Designing a minibinder against the strand-and-loop face of GrpE

GrpE is the nucleotide exchange factor that helps the chaperone DnaK release ADP, and here the target is the version from Actinomycetes. The patch we want to cover poses a mixed chemical problem. Greasy and aromatic side chains sit next to arginines, acids and exposed backbone, spread over several strands and the loops between them. A binder therefore has to bury nonpolar surface while answering charges of both signs. Our binder is a minibinder of 64 residues built from three helices. Nothing here was measured at the bench: the structures and the effects on binding are all computer predictions.

Target, GrpE (the sequence may be one domain of it): MQSHSADGAVSASDQHAEEPDRHADQAPVLAELVSLREAVAVLTDREQERAAHRESVIDRLHAENQTLRRRELEYMLEPVRMGLYRLYDMSRREAERWTGPQPPDSEHAGPLLAAIAEEIAEVLARTGVEPFEPTPGEPYDPCRHRPIETADVTDPALDGAVVRTLNNGFCQGEKTVRRADVVVGQLRASKRKAASRIATKTPSVPGASTAGKNSKRPHGHETS
Starting binder: MSAGVRKFLWRTAREQMEDAGDDPELRRELRELHDELEGNEDPSDEEFDRYDDRLPRLQLRLRR

Here is the predicted structure of the unmutated complex.
Amino acid sequence: MQSHSADGAVSASDQHAEEPDRHADQAPVLAELVSLREAVAVLTDREQERAAHRESVIDRLHAENQTLRRRELEYMLEPVRMGLYRLYDMSRREAERWTGPQPPDSEHAGPLLAAIAEEIAEVLARTGVEPFEPTPGEPYDPCRHRPIETADVTDPALDGAVVRTLNNGFCQGEKTVRRADVVVGQLRASKRKAASRIATKTPSVPGASTAGKNSKRPHGHETS
Amino acid sequence: MSAGVRKFLWRTAREQMEDAGDDPELRRELRELHDELEGNEDPSDEEFDRYDDRLPRLQLRLRR
Repeated sequence: MQSHSADGAVSASDQHAEEPDRHADQAPVLAELVSLREAVAVLTDREQERAAHRESVIDRLHAENQTLRRRELEYMLEPVRMGLYRLYDMSRREAERWTGPQPPDSEHAGPLLAAIAEEIAEVLARTGVEPFEPTPGEPYDPCRHRPIETADVTDPALDGAVVRTLNNGFCQGEKTVRRADVVVGQLRASKRKAASRIATKTPSVPGASTAGKNSKRPHGHETS
Repeated sequence: MSAGVRKFLWRTAREQMEDAGDDPELRRELRELHDELEGNEDPSDEEFDRYDDRLPRLQLRLRR
């Protein structure tokens, strides 16, 4: 629509009584409008070319980023793989000795397995990962311990505590990367059940209280 | 996993709810975990792992 510039430039046209002279002035204005339209088209084309170039650069940077991330992962894995190759070679060599014509005495099996576990821990240490063993009696911590079994205990100090470790955990600095598998202590169910009921009096959301399901299969009376 | 472990996780979720204090979002999430454990008397190994995996994340939020 042609009205936008004509509406905006009303002031000069309205002041004149000499209307014929205004018609003679329109040719220079039309030439300027054509020139402006051509300049806008050139700028539009250049902006489209710049946008396409920027998209090409973005695509290349994404591809380079993916390549660098893959290379970084490869460098981080190399020392671990070297350790694993050595463990693989050692384990195969020992398996051949143990199945061969003159196997070692059975008393050497325990020390060999312990040496293998130490070598595995050394390979893991190359990634900053170290084993930890929970101390018997330490409090259960869901961030460090994975409960596998429960044990009935009579000592209140062992209630909610680690009774023993089934599998060591692993940590990287202060971060647990694999929780230790543990047996946790539980006092007799009647004492725990009564304490647990007292704590549910003030829910933040109105809801039905349900007590019935807790009575079907209590499991806290067996010792492992 | 044994039913004793289910009961232990249920108890742990309740104790965490008591420690949550005035954080309504944390209390809501702990309440959901507690109610799921209470209502699921025989969880599959996969369900067990999901319940057990939520506790470390919620414990870390309690410590903040």

In the starting model, two parts of the binder do the work. On helix 1, the binder's V5 and F8 cover nonpolar surface around the target's Y140, P147, I148 and V184, while R11 pairs with the target's D159. On helix 3, the acids D49 and D52 face the target's arginines R146 and R179, R63 pairs with D141, and P56, Q59 and L60 lie along P142 and C143. Helix 2 makes no listed contact. Each mutant below is built on the current lead, which at first is this starting design.

Problem: Describe the predicted binding consequence of the L55Q variant.

Solution: Improvement. L55Q becomes the current lead. Residue 55 is on the binder's helix 3, at the margin of the interface. Leucine only grazes the target's Y140 and P142, and glutamine does the same after the binder settles into a slightly different pose. The replacement trades a greasy side chain for a polar one, which may suit a spot with so little nonpolar contact to offer. The contacts themselves hardly change, so they don't explain the gain.

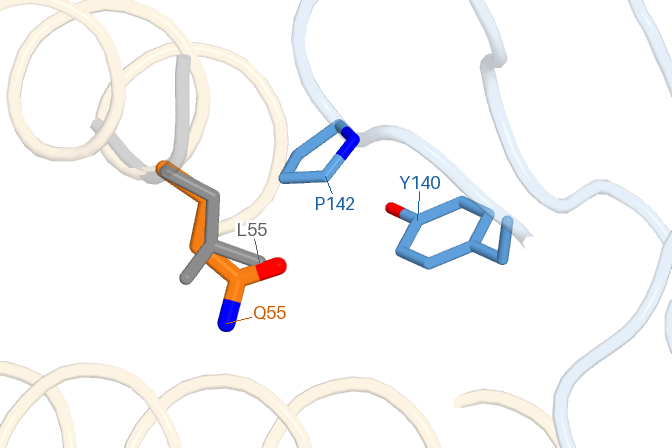
Close-up of L55Q, with the old side chain in gray, the new one in orange and the target's Y140 and P142 in blue. Throughout, dashed lines are the polar contacts of just the one model drawn; the description keeps to bonds found in a majority of the models.

Problem: Should V5I/F8M/R11Q be avoided?

Solution: Yes, predicted binding drops, and the current lead stays as it was. All three replacements are on helix 1. I5 keeps V5's contacts with the target's P147 and E149 and adds I148. M8 still touches Y140, P147 and V184, but it gives up F8's contacts with G160 and Q186, along with a backbone hydrogen bond to Q186. Q11 has no steady partner, whereas R11 pairs with D159. Glutamine carries no charge, so it can't replace that salt bridge. The pose also shifts, and the binder's D53 loses its salt bridge with R179. The lost charge pairing and the reduced aromatic contact are both plausible causes, but this mutant can't separate them.

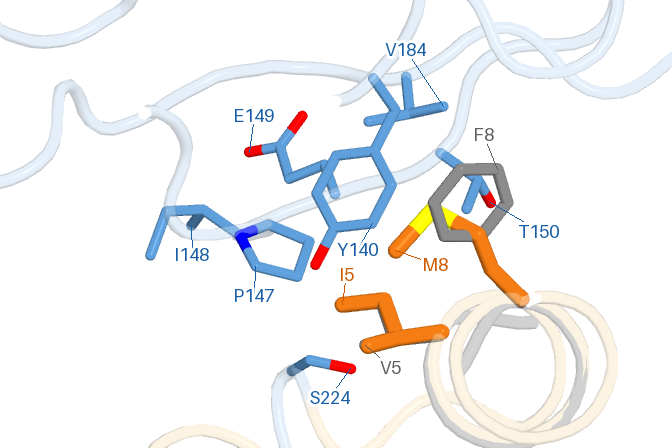
Close-up of F8M and V5I near the target's Y140, P147, I148, E149 and V184, with the old binder laid onto the new pose.

Problem: Should Q59M be considered a gain-of-binding variant?

Solution: No, it is predicted to lose binding, so Q59 stays. This helix 3 residue lies against the target's P142 and C143, and methionine touches the same pair. The replacement swaps a polar side chain for a greasy one without gaining a new partner. Elsewhere, the pose shifts enough for V5 to reach I148 while T12 lets go of Y140. That lost contact may contribute, but the local contacts don't account for the decline.

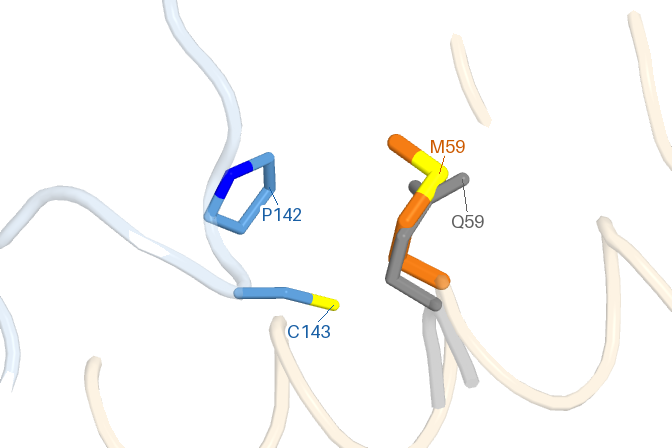
Close-up of Q59M beside the target's P142 and C143.

Problem: Describe the predicted binding consequence of the M1P/D52F/P56A variant.

Solution: Improvement. All three replacements are carried forward in the new current lead. At the start of the chain, M1 only brushes the target's R146 and P147, while P1 settles against I148. On helix 3, D52 forms salt bridges with R146 and R179. F52 gives those up, but it covers R146, P147 and I148, and its backbone hydrogen-bonds to R179. Nearby, P56 touches C143 and R179, while the smaller A56 keeps only R179. The binder's S2 also gains a backbone-to-backbone hydrogen bond with I148, V5 reaches I148, and Q55 now rests on P142. A likely reason for the gain is that a large aromatic side chain covers this mixed surface better than a small acid does. Still, the three changes came together, and none can claim the credit alone.

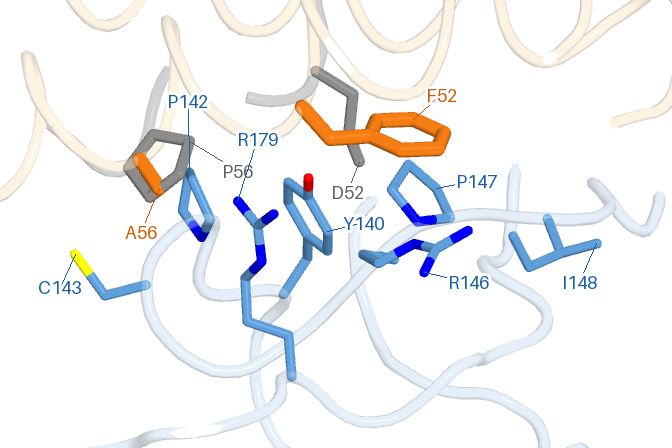
Close-up of D52F and P56A, with the target's Y140, P142, C143, R146, P147, I148 and R179.

Problem: Should D22G be avoided?

Solution: Not necessarily; it's predicted to be neutral, and the current lead keeps D22. This residue is in a loop of the binder and has no steady contact with the target, either as aspartate or as glycine. Removing its charge and side chain therefore takes nothing away from the interface.

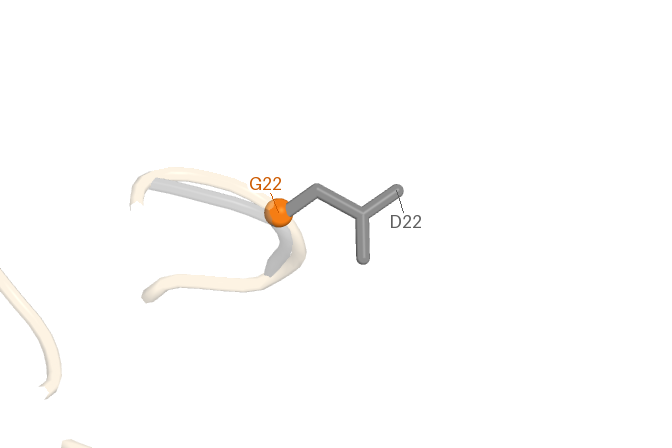
Close-up of D22G, where no target residue is close enough to be drawn.

Problem: Should D19E/S44T/L62I be considered a gain-of-binding variant?

Solution: No, predicted binding is neutral, and none of the three is adopted. D19 is on helix 1, S44 in a loop and L62 on helix 3, and none has a steady target contact before or after. Each replacement is also conservative: acid for acid, hydroxyl for hydroxyl, and one greasy side chain for another of the same size. With no partner to gain or lose, a flat result is what we'd expect.

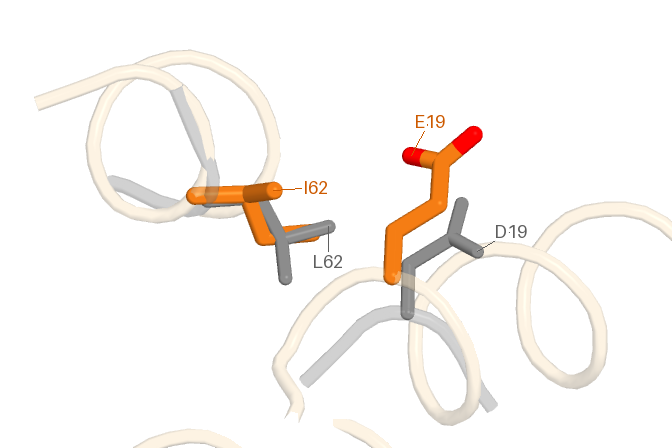
Close-up of D19E and L62I, where no target residue is close enough to be drawn.

Problem: Describe the predicted binding consequence of the T12E/Q16M/L60E variant.

Solution: None. The current lead is unchanged. On helix 1, E12 keeps T12's contact with the target's Y140, and M16 loses only the faint touch that Q16 has on P142. On helix 3, L60 rests on C143, while E60 merely grazes it. Meanwhile the binder's Q55 picks up a hydrogen bond to Y140. That gain may offset the weaker contact at C143, though a three-part mutant can't prove it.

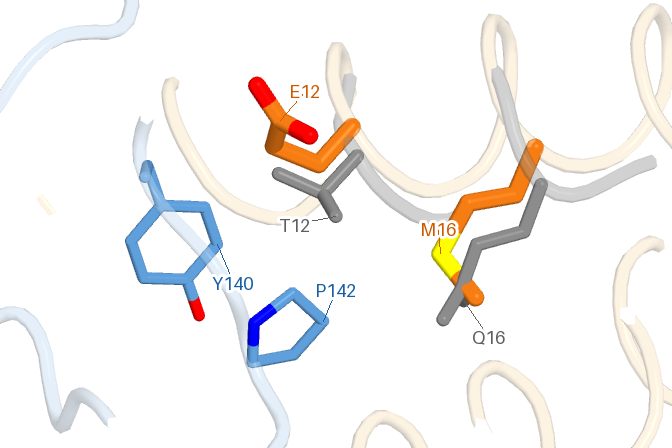
Close-up of T12E and Q16M near the target's Y140 and P142.

Problem: Should L9I/Q16Y/L60F be avoided?

Solution: Yes, predicted binding drops by a large margin, and the current lead stands. On helix 1, I9 still lies against the target's P147 as L9 does, and Y16 touches P142 as faintly as Q16. On helix 3, F60 loses L60's contact with C143. The damage spreads further: P1 comes off I148, S2 loses its backbone hydrogen bond there, and Q59 leaves C143. Q55 gains a hydrogen bond to Y140, and A56 gains contacts with P142 and C143, but these don't rescue the mutant. The larger side chains may not fit without disturbing their neighbors, but which replacement does the harm is unresolved.

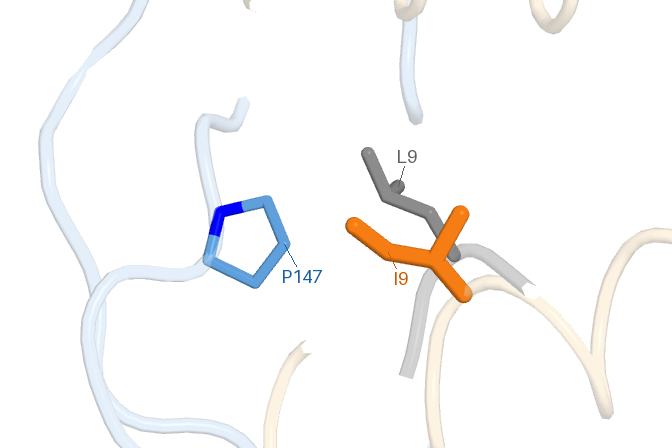
Close-up of L9I beside the target's P147, with the old binder laid onto the new pose.

Problem: Should R27V be considered a gain-of-binding variant?

Solution: No, predicted binding is neutral, and R27 stays. It is on helix 2, away from the target, and neither arginine nor valine finds a steady partner. Even a change from a charged to a greasy side chain matters little to the interface when there is nothing across from it.

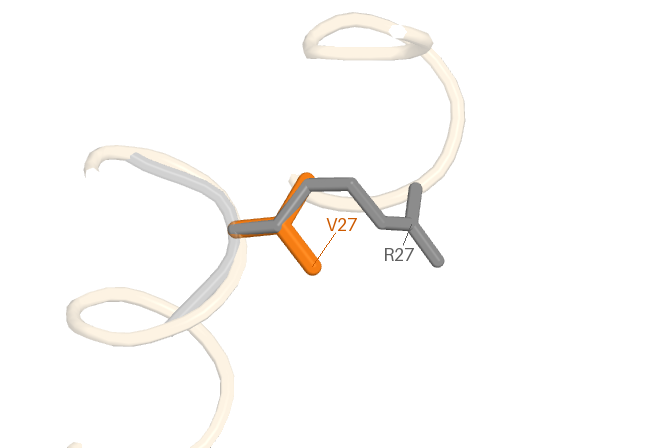
Close-up of R27V, with the old binder laid onto the new pose and no target residue close enough to be drawn.

Problem: Describe the predicted binding consequence of the F8L/F52L/Q59Y variant.

Solution: Decline, and a large one. The current lead keeps both phenylalanines and Q59. On helix 1, L8 holds on to the target's Y140, P147 and V184 but loses F8's reach to G160 and Q186. On helix 3, L52 touches R146, P147 and R179, but it loses contact with I148 and the backbone hydrogen bond to R179. Y59 keeps P142 and C143 and adds D141. Other gains appear at Q55 and A56, yet P1 and S2 let go of I148, and L9 leaves P147. Leucine is smaller than phenylalanine and not aromatic, so it probably covers this surface less well. The mutant doesn't show how much each position contributes.

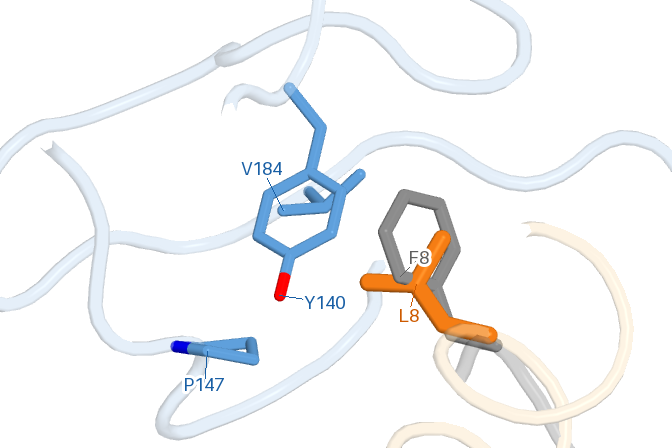
Close-up of F8L near the target's Y140, P147 and V184, with the old binder laid onto the new pose.

Problem: Should R31Q be avoided?

Solution: Not necessarily; it's predicted to be neutral, and R31 is kept. Like R27, this residue is on helix 2 with no steady target contact. Glutamine removes the positive charge, but no salt bridge to the target depended on it.

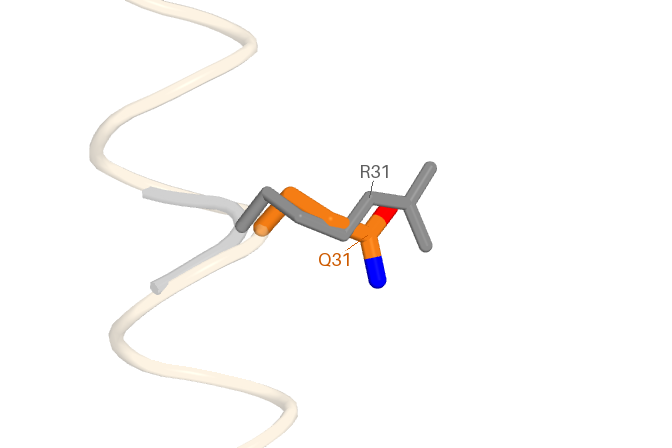
Close-up of R31Q, where no target residue is close enough to be drawn.

Problem: Should R64A be considered a gain-of-binding variant?

Solution: No, predicted binding is neutral, and the current lead keeps R64. This is the binder's last residue, just beyond helix 3. Its neighbor R63 pairs with the target's D141, but R64 itself has no steady partner, so trimming it to alanine costs no contact.

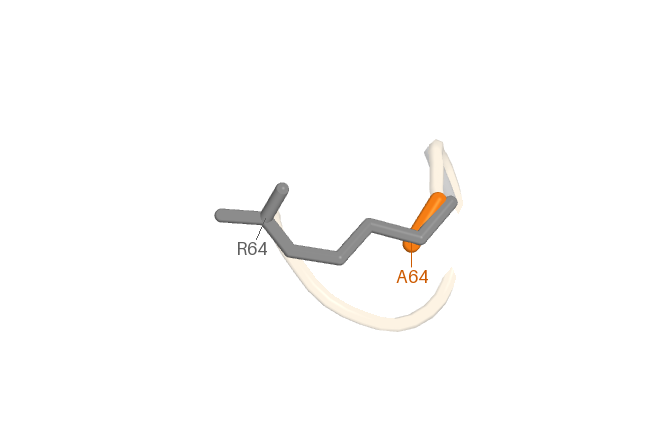
Close-up of R64A, where no target residue is close enough to be drawn.

Problem: Describe the predicted binding consequence of the D19E variant.

Solution: None. D19 remains in the current lead. This replacement also appeared in the D19E/S44T/L62I mutant, and here it is on its own. The longer acid still finds no target contact from helix 1. The pose shifts a little, but predicted binding doesn't follow.

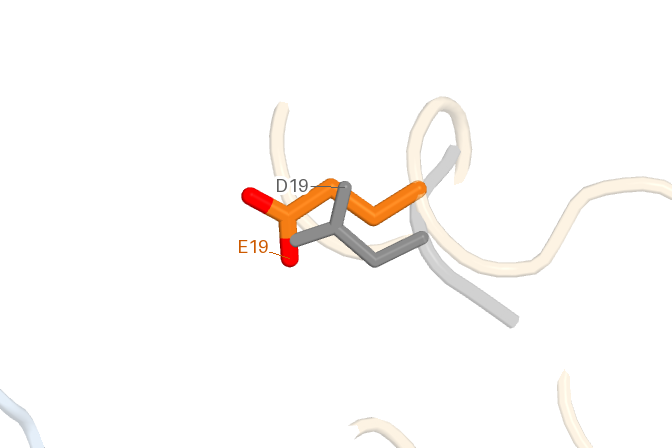
Close-up of D19E, where no target residue is close enough to be drawn.

Problem: Should S2G be avoided?

Solution: Not necessarily; it's predicted to be neutral, and S2 stays. In the loop before helix 1, S2 makes a backbone-to-backbone hydrogen bond with the target's I148 and also touches E149. G2 loses the E149 contact but keeps the hydrogen bond. That makes sense, since the bond doesn't involve the side chain.

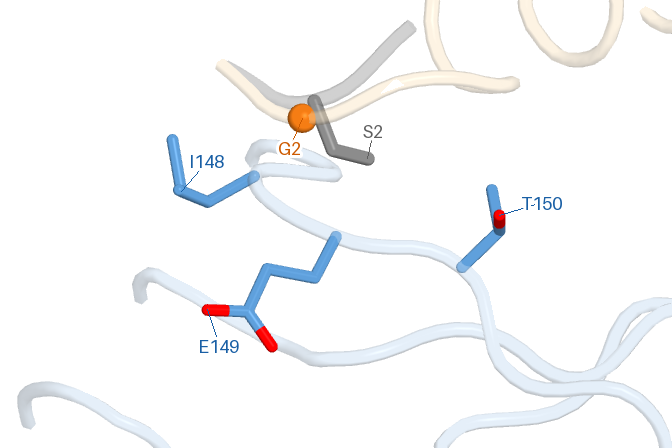
Close-up of S2G near the target's I148, E149 and T150.

Problem: Should A56S be considered a gain-of-binding variant?

Solution: No, predicted binding is neutral, and A56 stays. On helix 3, both alanine and serine rest against the target's R179. The serine side chain adds a hydrogen bond to the backbone of P142, yet the prediction doesn't improve. The new bond may only replace one that water already provided.

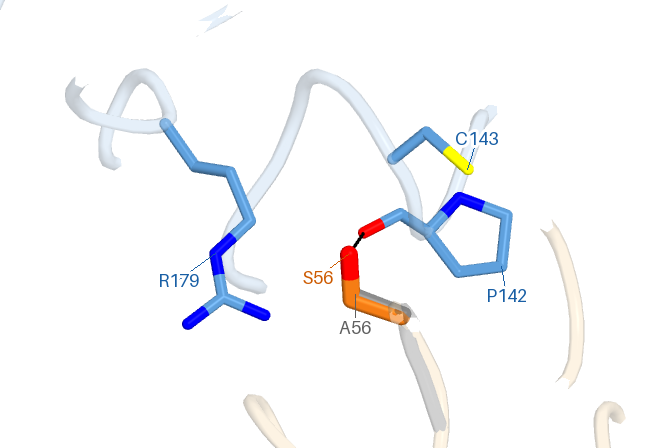
Close-up of A56S with the target's P142, C143 and R179.

The best design overall is therefore the starting binder with L55Q/M1P/D52F/P56A, and its predicted binding is far better than the start's.

Final binder: PSAGVRKFLWRTAREQMEDAGDDPELRRELRELHDELEGNEDPSDEEFDRYFDRQARLQLRLRR

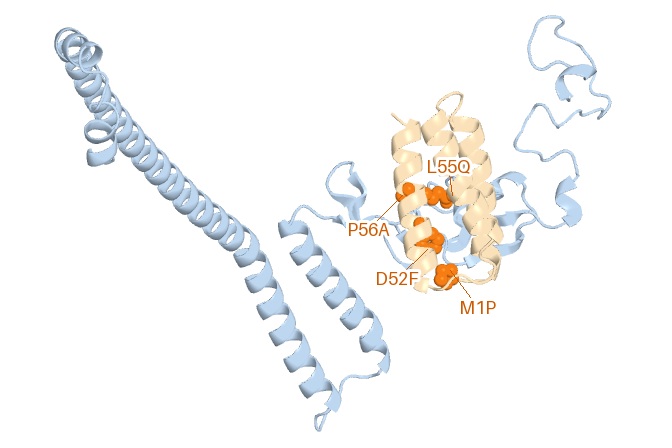
The whole final complex, with the target in pale blue, the binder in pale orange and the side chains that differ from the start as orange spheres.

What does this target want from a binder? The predictions favor a broad nonpolar surface on helix 1, with F8 at its center and V5 and L9 beside it, facing Y140, P147, I148 and V184. Both mutants that replaced F8 with a smaller or more flexible side chain declined, though always alongside other changes. On helix 3, they favor an aromatic residue at 52, over R146, P147 and I148, again from grouped changes only.

Charges should answer charges. R11 faces D159, R63 faces D141, D49 faces R146 and D53 faces R179. Only R11 was replaced, in a declining group, so keeping the other three is a sensible default rather than a tested rule.

Glutamine is favored at 55 and 59, the two positions with the clearest single-change evidence: L55Q helps and Q59M hurts. A small residue suits 56, where alanine and serine look equivalent. Near the start of the chain, P1 and the backbone of residue 2 hold I148, and glycine is tolerated at 2. At 60, leucine is the safe choice: glutamate came in a neutral group and phenylalanine in a sharply declining one.

Avoid spending effort on interface gains at 19, 22, 27, 31 or 64, where single changes away from the target did nothing. Be wary, too, of counting contacts as progress: several mutants gained new ones and still fared no better, or much worse.